The binder covers a mostly helical surface near the C-terminus of a bacterial DNA-deoxyinosine glycosylase. Leucines lie there among acidic and polar side chains, beside a loop bearing a tryptophan.

Target sequence: MKREFQTHPFGPIYDKDSKILILGSFPSVKSREESFFYAHKQNRFWKVIQSITNSGGILDTDEEKARMLLESKIALWDTIASCDIIGSSDASITNVKPNDLREIINHSKVKQIYCNGTTSYNLYQKYVKKDLGISAIKLPSTSPANAAWSLEQLILAWDLEITQHL

The starting design is a 69-residue minibinder that faces this surface with helices 1 and 3: SEENQRRFEALKKGVIEYIDKLIAASPPEVRKHLEKFKEAVKGIEGDDKKLAATYKELKKFLREVERAQ

Every structure and effect on binding described here comes from computation, not experiment. Residues numbered above 69 are the target's; the rest are the binder's unless stated otherwise. Each mutant is made from, and compared with, the best design so far.

## Mutant 1: D48R and K56M

In helix 3, Asp48 hydrogen-bonds to Gln153 and Lys56 grazes Glu152. Would these swaps make a stronger or a weaker candidate for binding?

Weaker, the prediction says. Met56 meets Ile155 and Leu156. Arg48 keeps the Gln153 bond and reaches Trp149 and the Ala148 backbone, while Arg7 loses Ala148. The arginines may compete for one site.

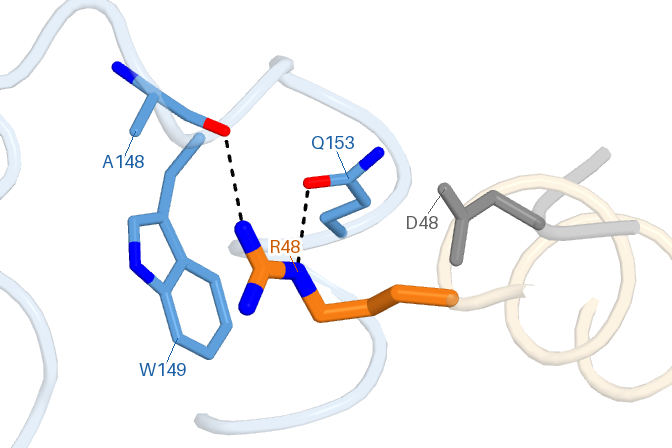
D48R near Ala148, Trp149 and Gln153, with the old side chain gray, the new one orange and target residues blue. The close-ups each come from a single predicted structure, whose polar contacts are dashed; the text counts only contacts that most of the models share.

## Mutant 2: Y18H and Y55E

Tyr18 in helix 1 rests on Leu160. Tyr55 in helix 3 covers Leu156 and Leu160 and hydrogen-bonds to Asp159. Which word fits the predicted binding: stronger or weaker?

Much weaker. His18 only brushes Leu160, Glu55 sits near Asp159, and the binder shifts. Charge repulsion and lost leucine cover probably combine.

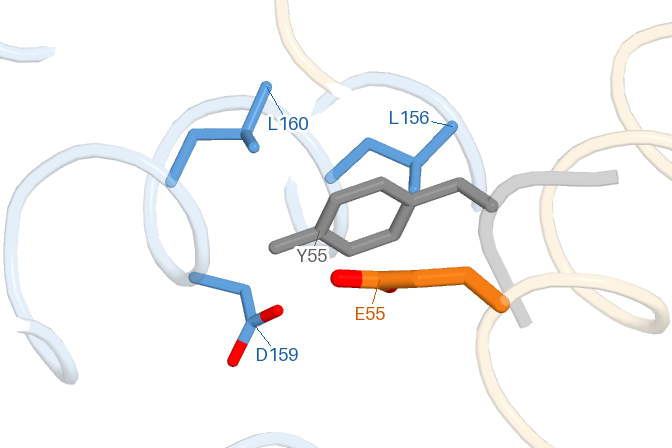
Y55E beside Leu156, Asp159 and Leu160.

## Mutant 3: R7S and Y18M

Arg7 in helix 1 lies against Trp149 and hydrogen-bonds to Gln153 and the Ala148 backbone; Tyr18 touches Leu160. True or false: these swaps are predicted to favor binding?

False; they strongly disfavor it. Met18 still reaches Leu160, but Ser7 keeps only Trp149, making the lost hydrogen bonds a plausible cost.

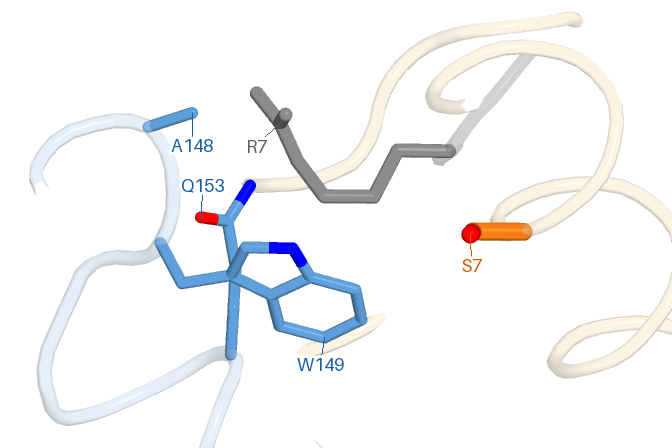
R7S beside Ala148, Trp149 and Gln153.

## Mutant 4: D48S and K56L

Asp48 bonds to Gln153, and Lys56 skims Glu152. Is this mutant a stronger or a weaker candidate?

Stronger, by prediction, and both swaps carry forward. Ser48 keeps the bond, while Leu56 grazes the target's Ser51 and Ile155. Arg7 now packs against Gln153, Lys49 against Glu152 and Ala52 against Leu156. The neighbors may fit more closely, though neither swap can be credited alone.

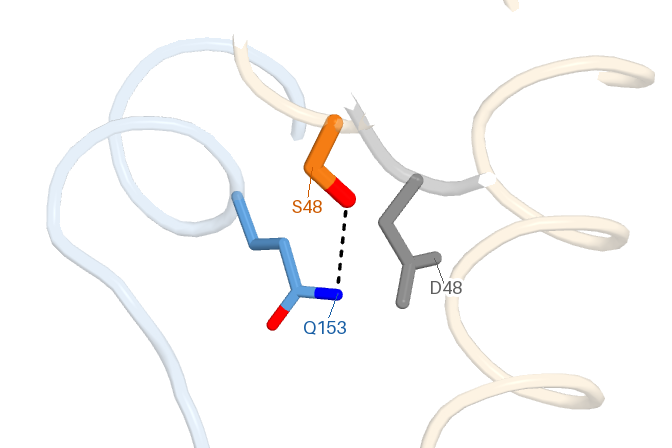
D48S beside Gln153.

## Mutant 5: K49S and K59A

In helix 3, Lys49 leans on Glu152, while Lys59 forms a salt bridge with Asp159 and a hydrogen bond with Thr163. Is modelled binding stronger or weaker?

Far weaker. Ser49 scarcely reaches Glu152, and Ala59 makes no lasting contact. Removing two positive charges from beside acidic residues is the likely cause.

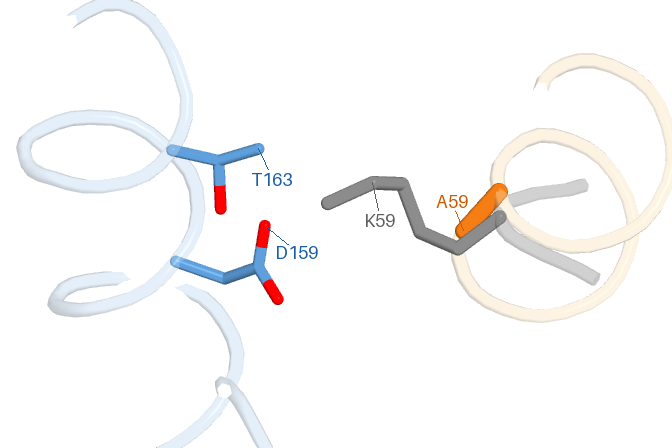
K59A beside Asp159 and Thr163.

## Mutant 6: F8L and K59E

Phe8 in helix 1 grazes Gln153; Lys59 pairs with Asp159. True or false: these swaps should favor binding?

False; predicted binding falls sharply. Leu8 has no stable contact, and Glu59 replaces the salt bridge with like charges that probably repel. Ser48 also loses its Gln153 bond.

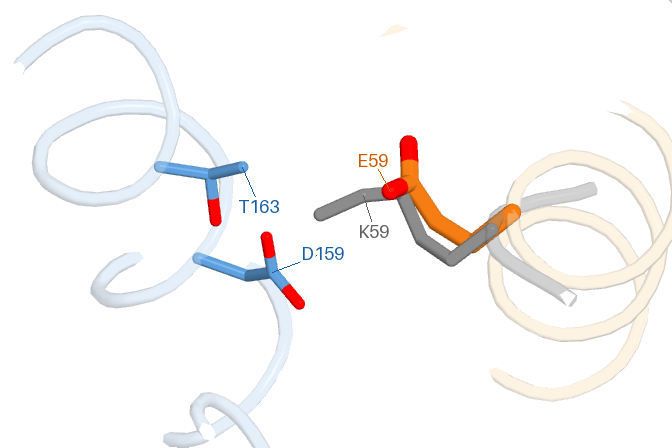
K59E beside Asp159 and Thr163.

## Mutant 7: K49N and Y55L

Lys49 touches Glu152; Tyr55 spans Leu156, Asp159 and Leu160. Would these swaps give a stronger or a weaker candidate?

Neither; predicted binding is about equal, and the swaps are not kept. Asn49 still meets Glu152. Leu55 contacts Leu156 and Asp159 without a hydrogen bond, while Lys59 trades Thr163 for the backbone of the target's Ile52. The tyrosine hydroxyl appears dispensable here.

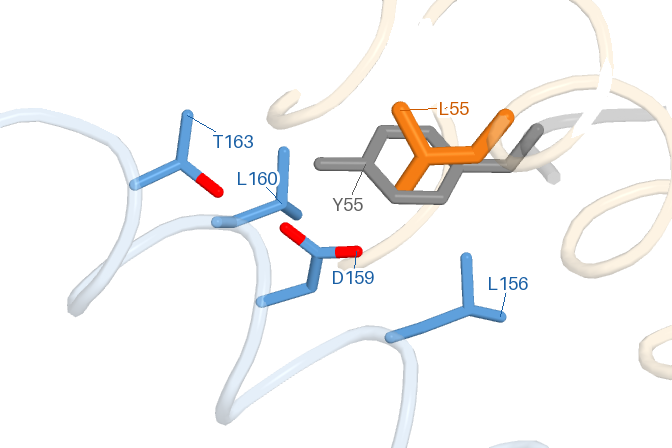
Y55L among Leu156, Asp159, Leu160 and Thr163.

## Mutant 8: G14V and Y55S

Gly14 in helix 1 just reaches Leu160, which Tyr55 covers along with Leu156. Which describes the expected binding: stronger or weaker?

Much weaker. No reliable bound arrangement emerges, so contacts cannot explain it. Serine may uncover the leucines, or valine may crowd the interface.

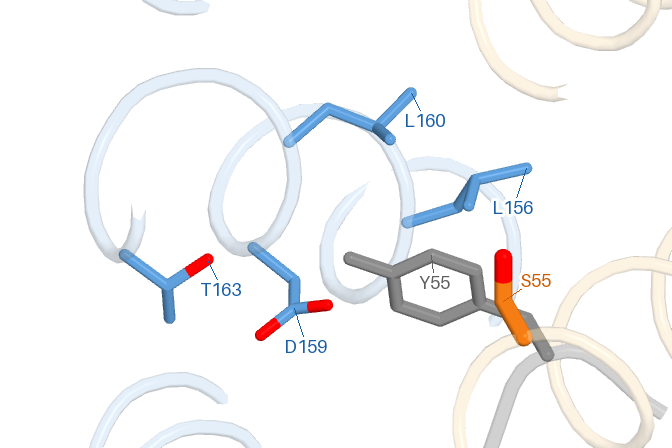
Y55S with Leu156, Asp159, Leu160 and Thr163.

## Mutant 9: K49R and K59I

Lys49 meets Glu152; Lys59 engages Asp159 and Thr163. True or false: these swaps favor computed binding?

False, by a wide margin. Arg49 only skims Glu152 and Gln153, and Ile59 hardly reaches Asp159. Keeping a positive charge at 49 apparently cannot offset the missing salt bridge.

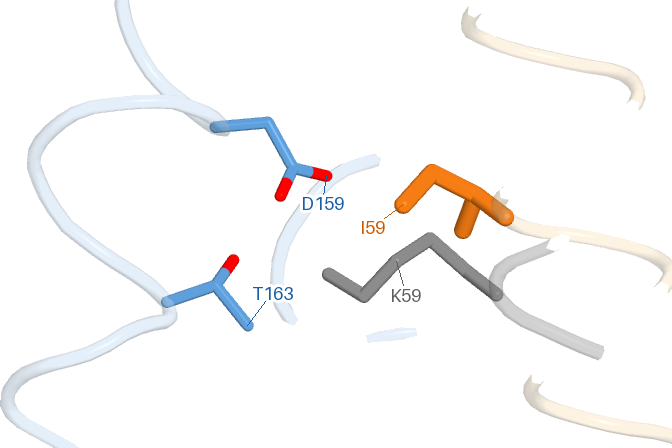
K59I beside Asp159 and Thr163.

## Mutant 10: N4E and Y18R

In helix 1, Asn4 hydrogen-bonds to Gln153 and Tyr18 lies on Leu160. Is predicted binding stronger or weaker?

Weaker. Glu4 loses hold of the target, while Arg18 stays on Leu160. The missing bond may matter, as may placing a charge against leucine.

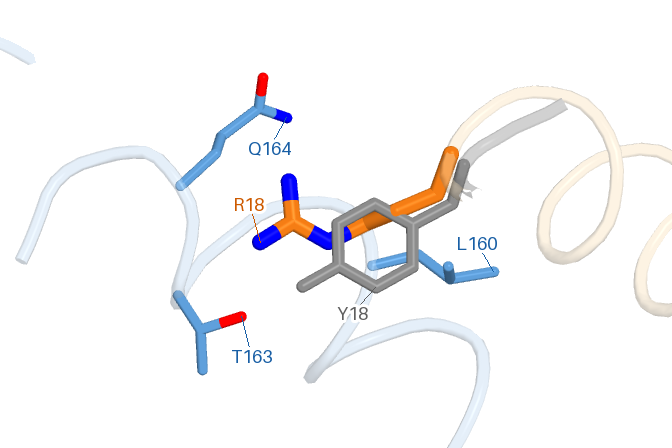
Y18R near Leu160, Thr163 and Gln164.

## Mutant 11: Y55F and K59Y

Tyr55 and Lys59 both engage Asp159, by hydrogen bond and salt bridge respectively. Would this be a stronger or a weaker candidate?

Far weaker, by prediction. The binder cannot be placed reliably, leaving no contacts to interpret. Removing both of Asp159's original polar partners is a possible cause.

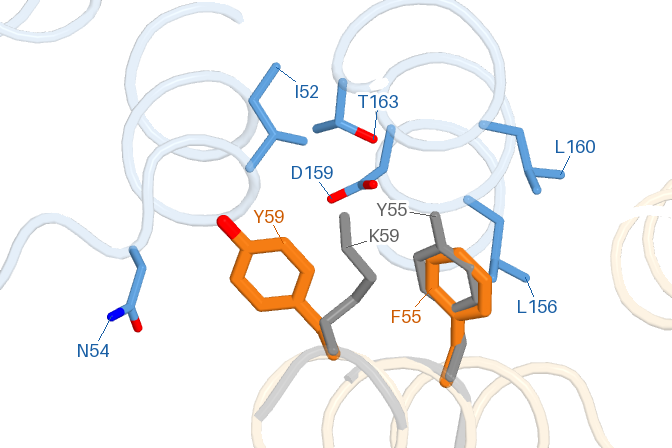
K59Y and Y55F overlaid on the earlier design's pose, near Leu156, Asp159, Leu160 and Thr163.

## Mutant 12: V15E and A52G

Val15 in helix 1 brushes Leu156 and Leu160; Ala52 in helix 3 sits against Glu152 and Leu156. True or false: these swaps should favor binding?

False; modelled binding is much poorer. Glu15 presses a charge against Leu156, Gly52 makes only glancing contacts, and Leu51 loses Leu156. That leucine probably needs nonpolar neighbors, and glycine may also loosen the helix.

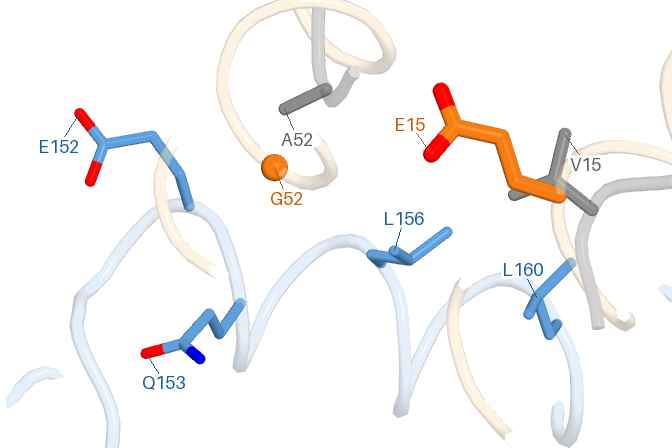
A52G and V15E around Glu152, Gln153, Leu156 and Leu160.

## Mutant 13: R7F and F8N

Arg7 bonds to the Ala148 backbone and lies along Trp149 and Gln153; Phe8 skims Gln153. Is expected binding stronger or weaker?

Much weaker. Phe7 retains only Trp149, while Asn8 still grazes Gln153. A phenyl ring cannot donate arginine's hydrogen bond, which likely contributes.

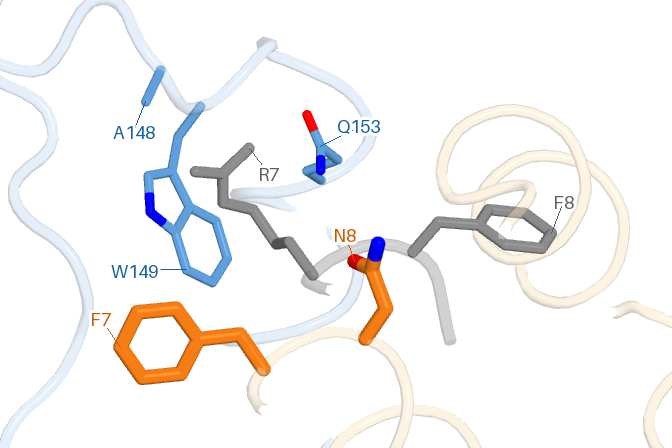
R7F and F8N near Ala148, Trp149 and Gln153.

## Mutant 14: R7N and Y55R

Arg7 contacts Ala148, Trp149 and Gln153; Tyr55 covers Leu156, Asp159 and Leu160. Do these swaps make a stronger or a weaker candidate?

Weaker, as computed. Asn7 preserves the Ala148 bond but misses Gln153. Arg55 bridges to Asp159 and takes Thr163 from Lys59, but leaves Leu160. The new polar contacts seemingly fail to repay the lost packing.

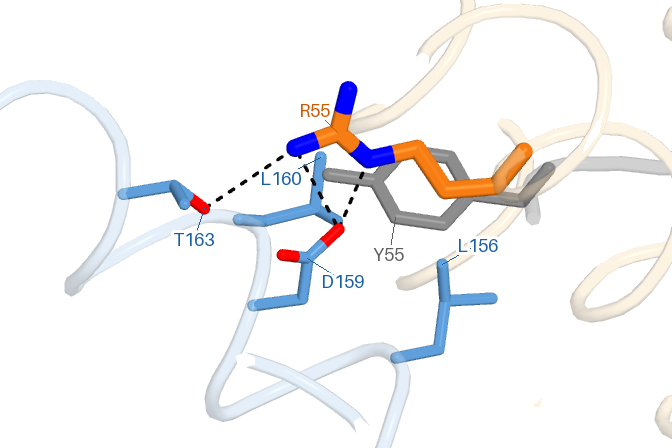
Y55R among Leu156, Asp159, Leu160 and Thr163.

## Mutant 15: L11S and R63L

Leu11 in helix 1 nestles among Trp149, Gln153, Leu156 and Ala157. Arg63 in helix 3 touches the target's Asn54. True or false: these swaps favor predicted binding?

False; they disfavor it greatly. Leu63 keeps the target's Asn54, but Ser11 merely brushes Leu156 and Leu160. Small, polar serine probably leaves a hydrophobic hollow unfilled.

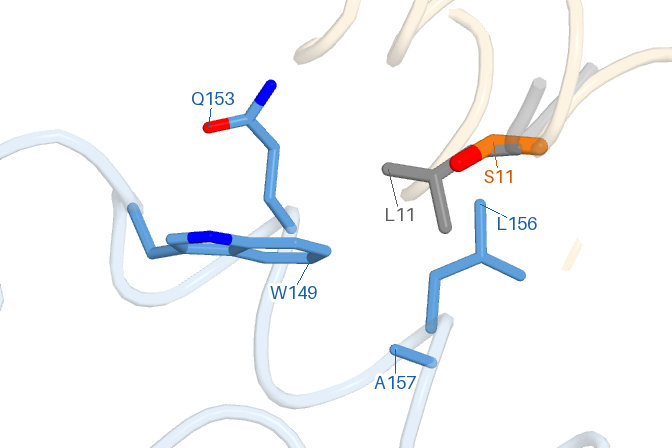
L11S among Trp149, Gln153, Leu156 and Ala157.

## Mutant 16: N4V and L56Q

Asn4 bonds to Gln153; Leu56 grazes the target's Ser51 and Ile155. Which word fits the modelled binding: stronger or weaker?

Weaker. Val4 makes no lasting contact, Gln56 skims Ile155, and Ala52 comes off Leu156. Both the lost bond and looser packing could contribute.

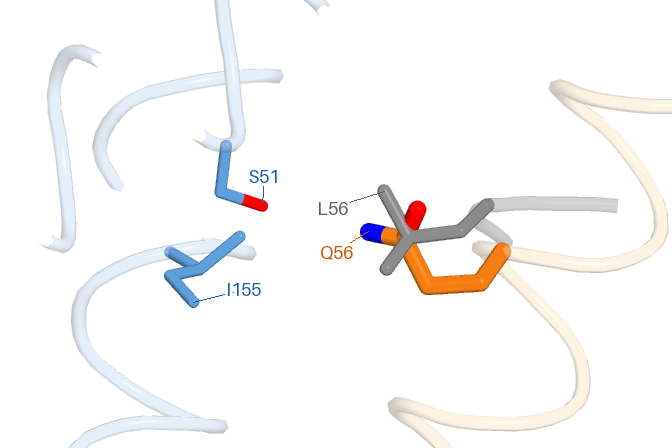
L56Q beside the target's Ser51 and Ile155.

## Mutant 17: R7F and L56F

Arg7 holds Ala148, Trp149 and Gln153, while Leu56 lightly touches Ile155. Would this mutant be a stronger or a weaker candidate?

Far weaker, the prediction says. Phe56 settles against Ile155, Leu156 and Asp159, but Phe7 again keeps only Trp149. The added packing apparently cannot replace arginine's contacts.

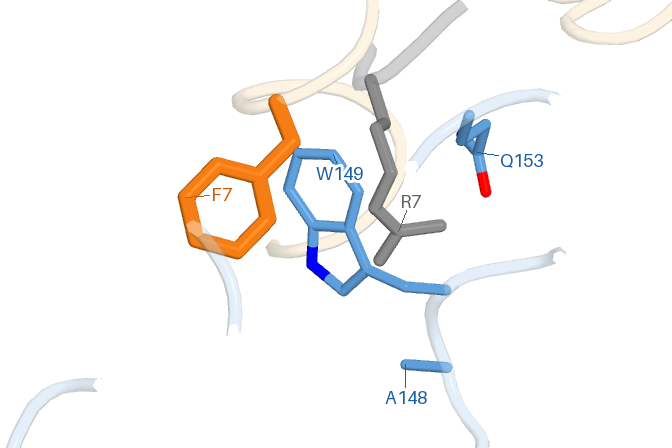
R7F beside Ala148, Trp149 and Gln153.

## Mutant 18: K13A and A52L

Lys13 in helix 1 has no regular target contact; Ala52 meets Glu152 and Leu156. True or false: these swaps are expected to favor binding?

True, and both carry forward. Leu52 keeps those neighbors and adds Ile155, while Ala13 stays out of contact. Broader hydrophobic packing is the likely reason, although neither swap is tested alone.

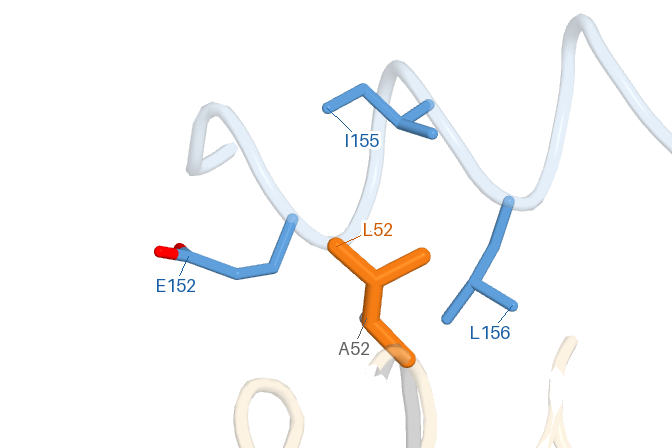
A52L beside Glu152, Ile155 and Leu156.

## Mutant 19: R7F and Y55A

Arg7 now bonds to both Ala148 and Gln153; Tyr55 covers Leu156 and Leu160 and bonds to Asp159. Is predicted binding stronger or weaker?

Much weaker. Phe7 touches Ala148 and Trp149 without hydrogen bonds, Ala55 scarcely reaches Leu156, and Tyr18 leaves Leu160. Losses on both helices probably add up.

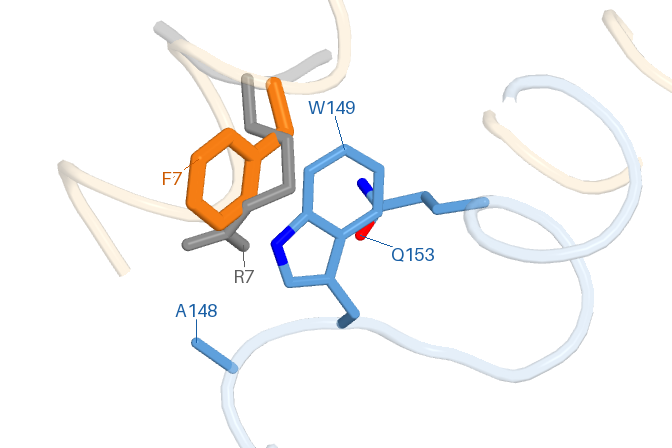
R7F near Ala148, Trp149 and Gln153.

## What the target wants

The best design overall is mutant 18, carrying K13A, D48S, A52L and K56L. It is predicted to bind far better than the start.

Final sequence: SEENQRRFEALKAGVIEYIDKLIAASPPEVRKHLEKFKEAVKGIEGDSKKLLATYLELKKFLREVERAQ

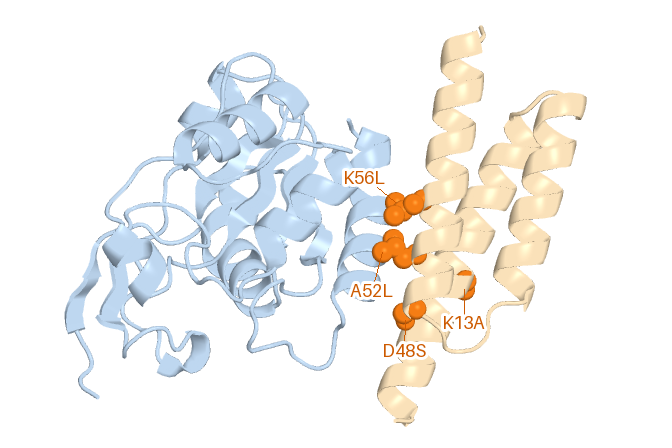
The final complex, with the target pale blue, the binder pale orange and side chains changed from the start as orange spheres.

The predictions favor nonpolar cover from Trp149 to Leu160. Leu11 fills the space beside Trp149, Leu51 and Leu52 meet Leu156, Leu52 also reaches Ile155, and Val15 and Tyr18 cover Leu160. Position 55 suits a bulky, largely hydrophobic side chain: tyrosine, or leucine in the one pairing tried.

Around that core, they favor matched polar partners: Arg7 for the Ala148 backbone, Asn4 and Ser48 for Gln153, and positively charged Lys59 for Asp159.

Because the swaps come in pairs, lessons about single positions remain inferences. With that caution, the predictions argue against acidic residues near Asp159 or against Leu156, small side chains at 11 or 55, glycine at 52, a competing arginine at 48, and replacing Arg7 or Lys59.